The site on this ATP-dependent endonuclease from Planctomycetia poses two chemical problems at once. Its strands present backbone groups that need hydrogen-bond partners, while the surrounding side chains mix nonpolar patches with charges of both signs. The starting design is a 68-residue minibinder that meets this surface with strands, loops and a helix.

Target sequence: MKTISGVLATEDAPDLATLERAGRLLFVPLGGGDVVAHVGRFAPLQLPDFHLFDREIPPETERRELALRLVNARSGCRAVITTKRALENYLHPDCILEACGVELDQSDDRRHVPDAVARRLWEQQQKPIVWDDVPIRARRRLRDKAKRQLIHDAVSRMTPRLLRESDPHGEIRGWLTLIAELLGTPV

Starting binder: QNEYDDLDGVLIYLYHDDYDYDDDYYDEYDDDDGTATFYFNGKASDEAFEKFYKFIVKYLRKKKKKQQ

The predicted pose of the binder on its target:
């Protein structure tokens, strides 16, 4: 999220990493779990807050859409939900190929990108054990390695042009605009 | 009107799993530029949330004083 905002900063969108270092905002990375239970965790601080939900897949999608409505009903709060399954789905296939050596042949907005990358990396080793028979903990470790490659290596290769191709409706720019509004900075 | 009226800043909640940790944890980088990283594995304990709550208050108050 922070690195992608840096790519858009050349297009008059806020650079979130710079704003966090300046103390203008603070990231609260909640991950998965019971999202409805967490939307109000820091409400007693009475700070403006912005919530970004990965859409995921059903039935989790419906839980996140409920959480989205609960946040947006509160004054001084904004929430959005991704159109694609998760943030990694906004990474351009060319960036994933350069960073991970994996070709994702077609855009699939519902694909679990870390799993797809980890599976392809496993298959490239040509071992006799097929991916589905790899032990669950080993598959999880490979997914986490793929996540780190995506976050550090693929994200750093994103450009404004590649981002426009992977996010043609400008969702990420829209999210940054909402954050800027909460900061009191005109866009 | 409340004990947090002196706080200033925007909280950005990310419901995205960047790492797969077995337990909740947080990692506070102790520099005056105020970069901090917290990770929850989706099984957020009340203890982990309480520690993070105290960190948010401390961090934002520290940054506000430096803006003076």

Every structure and binding effect here comes from a computed prediction of the interface, not from measurement. Each variant is compared with the parent, the best design up to that point.

## G42M

The loop edit G42M is computed to be favorable. The binder's glycine only grazes the target, whereas methionine lies against target L30, G31, G33, V35 and H38. Filling this largely nonpolar space probably outweighs a few contacts lost elsewhere. The variant becomes the parent.

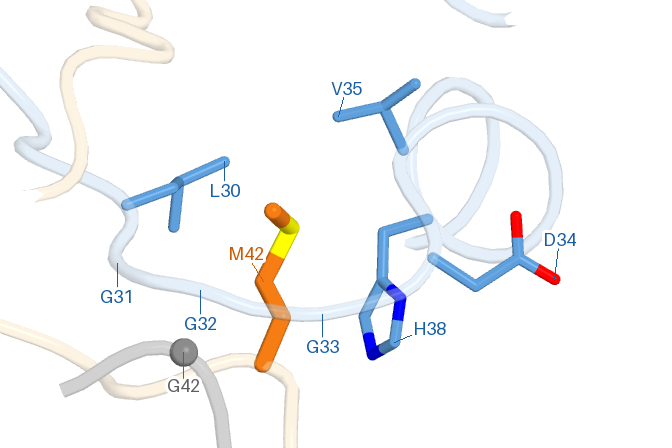
G42M beside target L30, G31, G33, V35 and H38, with the old side chain gray, the new one orange and target residues blue. Each close-up shows one of several predicted models, with close polar atoms joined by dashes; the discussion ignores those that don't recur across predictions.

## D17T/Y21V

Together, D17T/Y21V are computed to be neutral. In the binder's loop, D17 skims target G31 and G32, while T17 hydrogen-bonds to target E56. V21 gives up the tyrosine's faint contact with target R148. Binder H16 loses its hydrogen bond to target E88, so gains and losses may cancel. The parent stays.

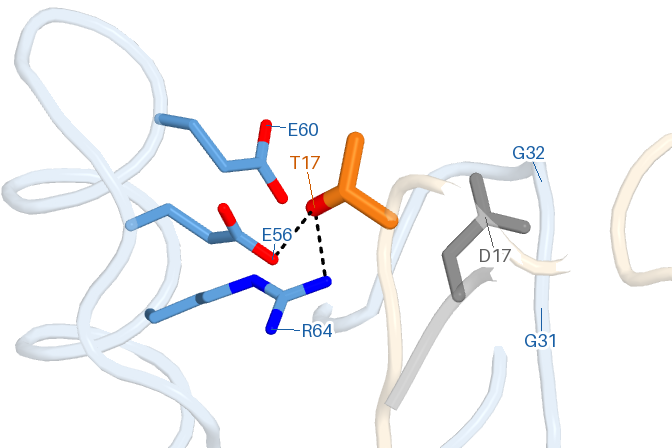
D17T with target G31, G32, E56 and R64.

## Y13D

Y13D is computed to be strongly unfavorable. On the binder's first strand, tyrosine rests against target V28, L30, F42, D49 and H51, and its backbone pairs with target F50 and L52. The aspartate variant cannot be placed reliably. Burying a negative charge among nonpolar residues, near target D49, is a likely cause.

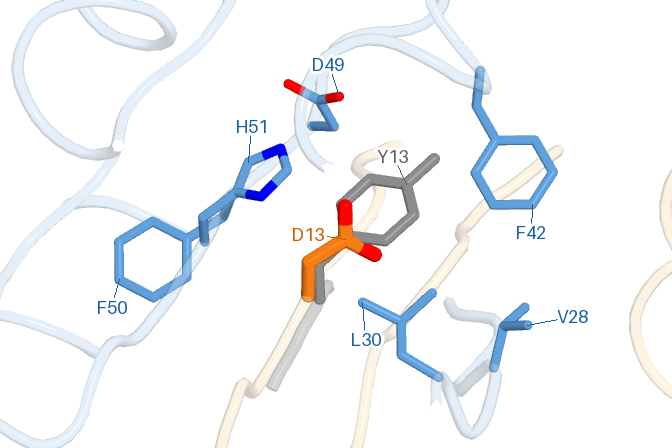
Y13D among target V28, L30, F42, D49 and H51.

## G9Y

For G9Y, the computed effect is neutral. This loop glycine hardly reaches the target, and tyrosine extends along target G23, R24, L25 and L26. However, binder L7 parts from target L47 and binder L14 from target F27, which may offset the gain. The edit is not kept.

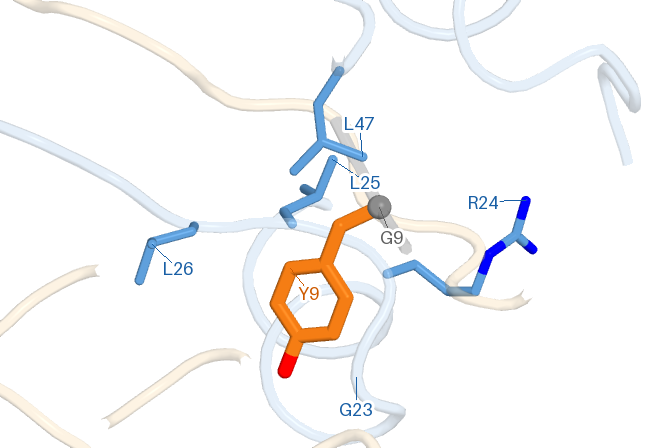
G9Y alongside target G23, R24, L25 and L26.

## F49E

In the binder's helix, F49E is computed to be highly unfavorable. Phenylalanine covers target R41 and F42, but glutamate only brushes R41 despite their opposite charges. Binder L14 also loses its backbone hydrogen bonds to target V28 and L30, suggesting that the ring helps seat more than the helix.

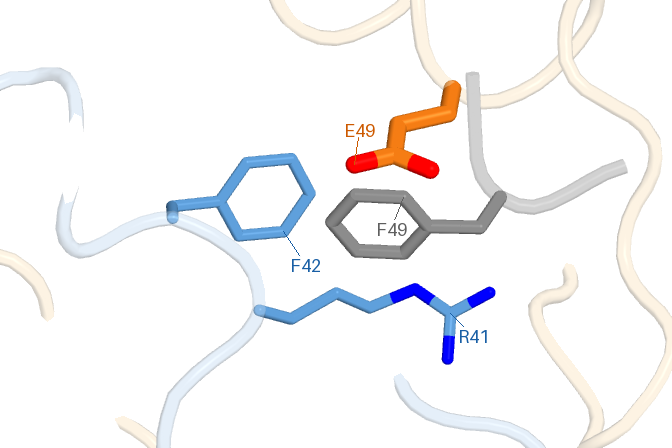
F49E near target R41 and F42, with the old binder laid onto the new pose.

## D17H

A strongly unfavorable effect is computed for D17H. Unlike the loosely engaged aspartate, histidine hydrogen-bonds to the backbone of target L30 and leans on target G31. Meanwhile, binder L14 loses its backbone bonds to target V28 and L30. Since threonine is tolerated here, the trouble may be histidine competing with the strand pairing.

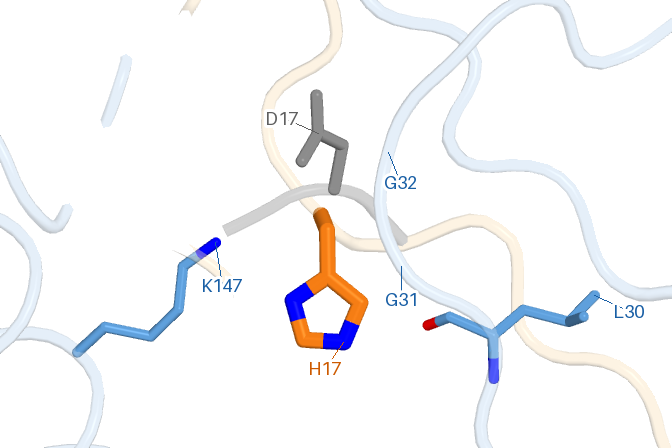
D17H with target L30, G31, G32 and K147.

## Y13I

Y13I is computed to be favorable. Isoleucine retains the backbone pairing and the contacts with target L30, F42 and H51, while binder L11 now reaches target F42 and D49. A wholly nonpolar side chain that favors strands plausibly suits this pocket better than one bearing a hydroxyl. The parent now carries Y13I/G42M.

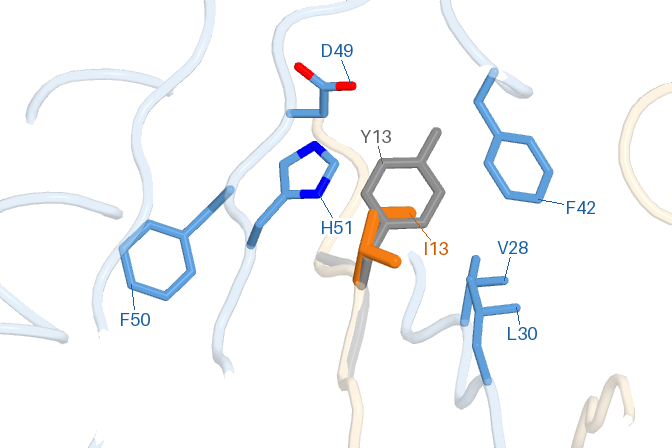
Y13I among target V28, L30, F42 and H51.

## M42K/F49Y

The pair M42K/F49Y is computed to be very unfavorable. Lysine loses methionine's contacts with target L30, V35 and H38 and its backbone bond to target G31. Binder Y49 touches target L30, H38 and R41 but leaves target F42. Both edits add polarity at nonpolar contacts, and their costs cannot be separated.

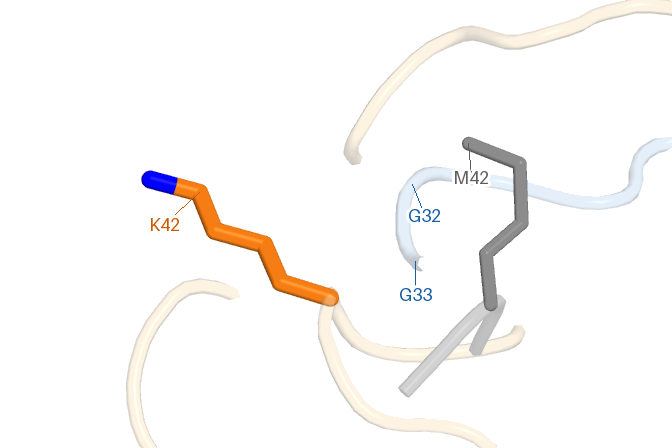
M42K near target G32 and G33, with the old binder laid onto the new pose.

## Y53L

Y53L makes essentially no computed difference. From the binder's helix, leucine meets target F42 and L45 just as tyrosine does, so the aromatic ring appears dispensable. The parent is unchanged.

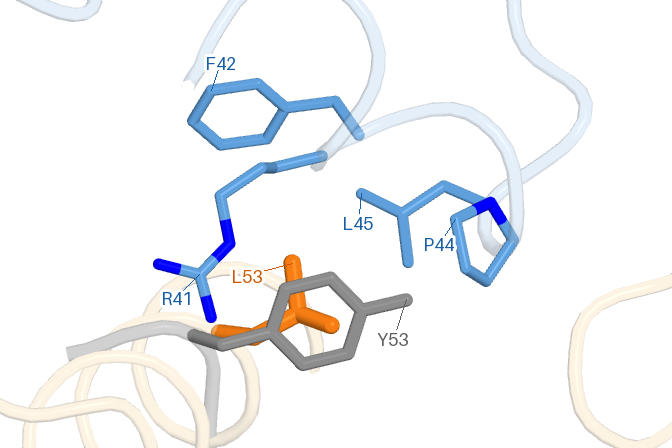
Y53L facing target F42, P44 and L45.

## L7E

L7E is computed to be unfavorable. The loop leucine sits against target L47, whereas glutamate makes only glancing contact with target R24. Binder Y4 also leaves target P44 and L45, so the charge seems to loosen a small hydrophobic cluster.

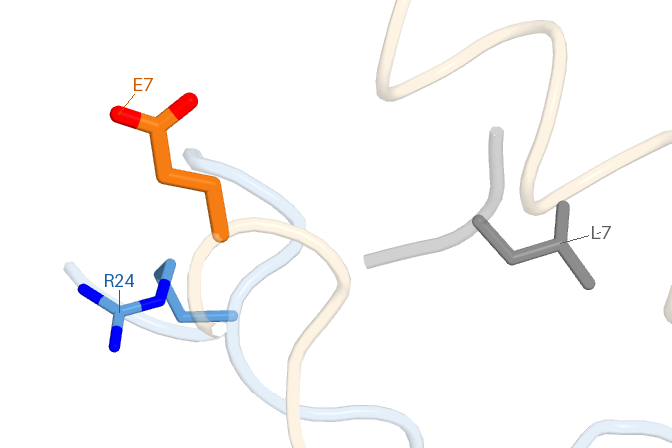
L7E near target R24, with the old binder laid onto the new pose.

## I13F

The computed result for I13F is neutral. Phenylalanine keeps isoleucine's contacts and adds target V28 and D49, while binder L11 loses target F42. Because a ring does about as well as isoleucine, nonpolar character probably matters more here than small size. The parent keeps I13.

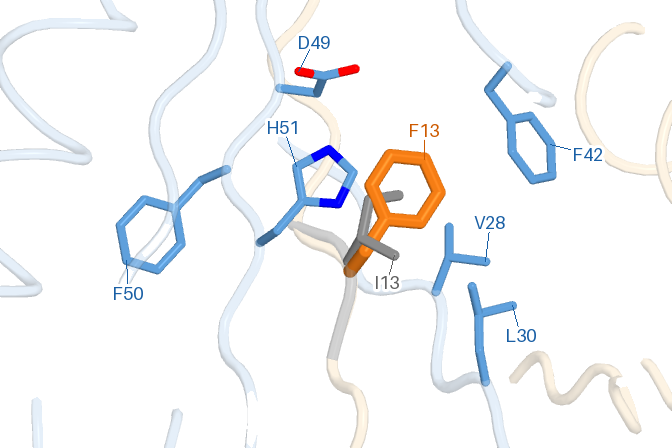
I13F among target V28, L30, F42, D49 and H51.

## D18T/N41P

D18T/N41P is computed to be strongly unfavorable. Binder T18 turns a marginal contact with target K147 into a backbone hydrogen bond. On the binder's third strand, P41 scarcely touches the target, like the asparagine it replaces, but neighboring M42 shifts its backbone bond from target G31 to G32. Proline may distort this segment, though neither edit is tested alone.

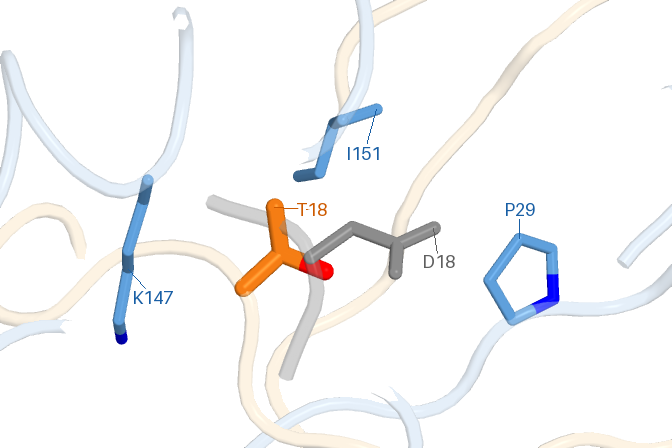
D18T with target P29, K147 and I151.

## Y15L/M42L

Combining Y15L/M42L is computed to be highly unfavorable. Binder L15 preserves the strand pairing but lacks tyrosine's hydrogen bonds to target H51 and R64. Binder L42 keeps most of methionine's contacts but no longer reaches target G32 or V35. Either loss could matter, and hydrophobicity alone seems insufficient for at least one of these positions.

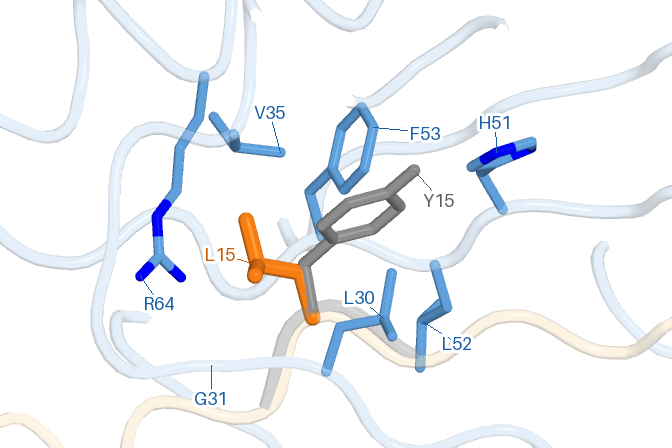
Y15L beside target L30, V35, H51, F53 and R64.

## L11E

On the first strand, L11E is computed to be very unfavorable. Leucine nestles among target L26, F42, L47 and D49. Glutamate keeps the backbone bonds and the L47 contact, but loses the other packing and brings its charge close to target D49. Repulsion probably compounds the loss of nonpolar contact.

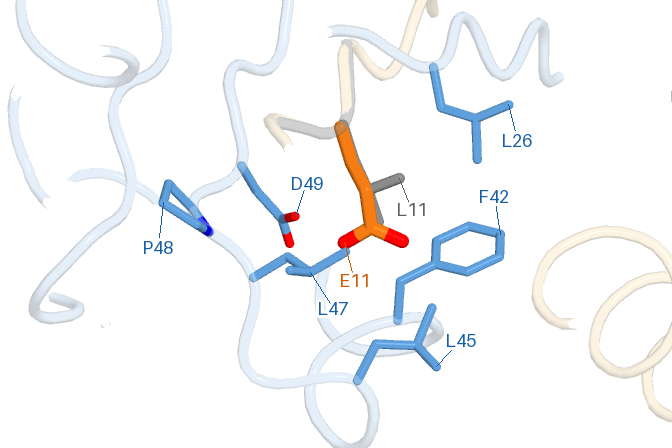
L11E among target L26, F42, L47 and D49.

## I13K/D18N

For I13K/D18N, the computed outcome is strongly unfavorable. No dependable arrangement of the complex emerges, so there are no new contacts to interpret. In the parent, I13 lies against target L30, F42 and H51, while D18 is peripheral. Together with Y13D, this points to buried charge, although D18N may contribute.

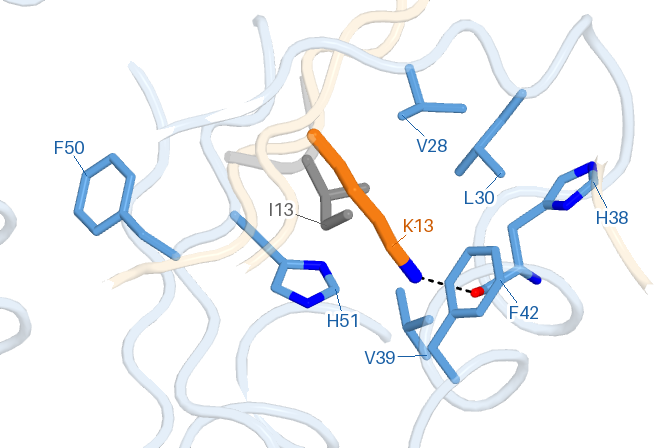
I13K with target V28, L30, F42 and H51.

## Y53K/F55K

The helix edits Y53K/F55K are computed to be favorable. Binder K53 keeps contact with target L45 but not F42, and position 55 has no stable target partner before or after. Elsewhere, binder L7 gains target L45, and binder T37 gains target F27 and P29. Lysines might suit exposed positions on this acidic binder, but the contacts do not clearly explain the gain or assign it to either edit. Both are carried forward.

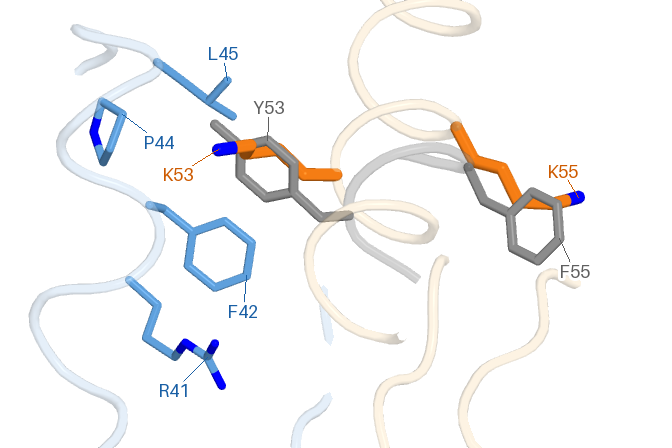
Y53K/F55K with target R41, F42, P44 and L45.

## M42F/D46G

M42F/D46G is computed to be strongly unfavorable. Phenylalanine reaches much the same target residues as methionine, although the backbone hydrogen bond to target H38 disappears and binder F40 leaves target L30. Glycine removes binder D46's salt bridge to target R41 and may weaken the helix. Either edit, or both, could be responsible.

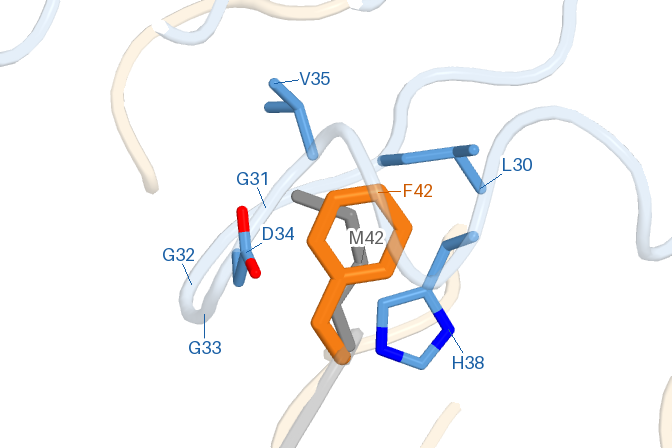
M42F beside target L30, G31, G33, V35 and H38.

## The resulting design

The best design carries Y13I/G42M/Y53K/F55K. It is computed to be far more favorable than the start, and its interface is predicted with confidence.

Final binder: QNEYDDLDGVLIILYHDDYDYDDDYYDEYDDDDGTATFYFNMKASDEAFEKFKKKIVKYLRKKKKKQQ

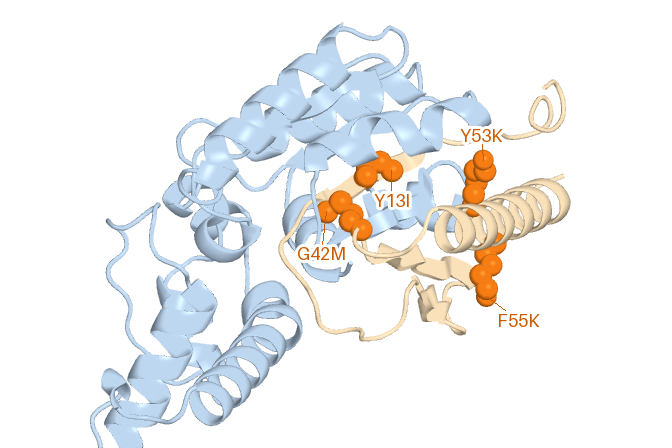
The final complex, with the target pale blue, the binder pale orange and the side chains that differ from the start as orange spheres.

## What this target wants

The predictions favor a binder whose strand, at positions 10 to 15, pairs with target backbone on both sides: R24 to L30 on one and P48 to D54 on the other. They favor leucine at binder position 11 and isoleucine or phenylalanine at 13, both facing target F42. Around this core, they prefer methionine at 42 reaching target V35 and H38, phenylalanine at 49 against target R41 and F42, and leucine at 7 beside target L47. Binder Y15 and D46 look worth keeping for their bonds to target H51 and R41, though that evidence comes from paired edits.

The predictions disfavor charge at binder positions 7, 11, 13 and 49, histidine at 17, and possibly proline at 41 or lysine at 42. They welcome lysines at 53 and 55 together. Extra contacts alone bring no assured predicted benefit, least of all when they come at the expense of backbone pairing.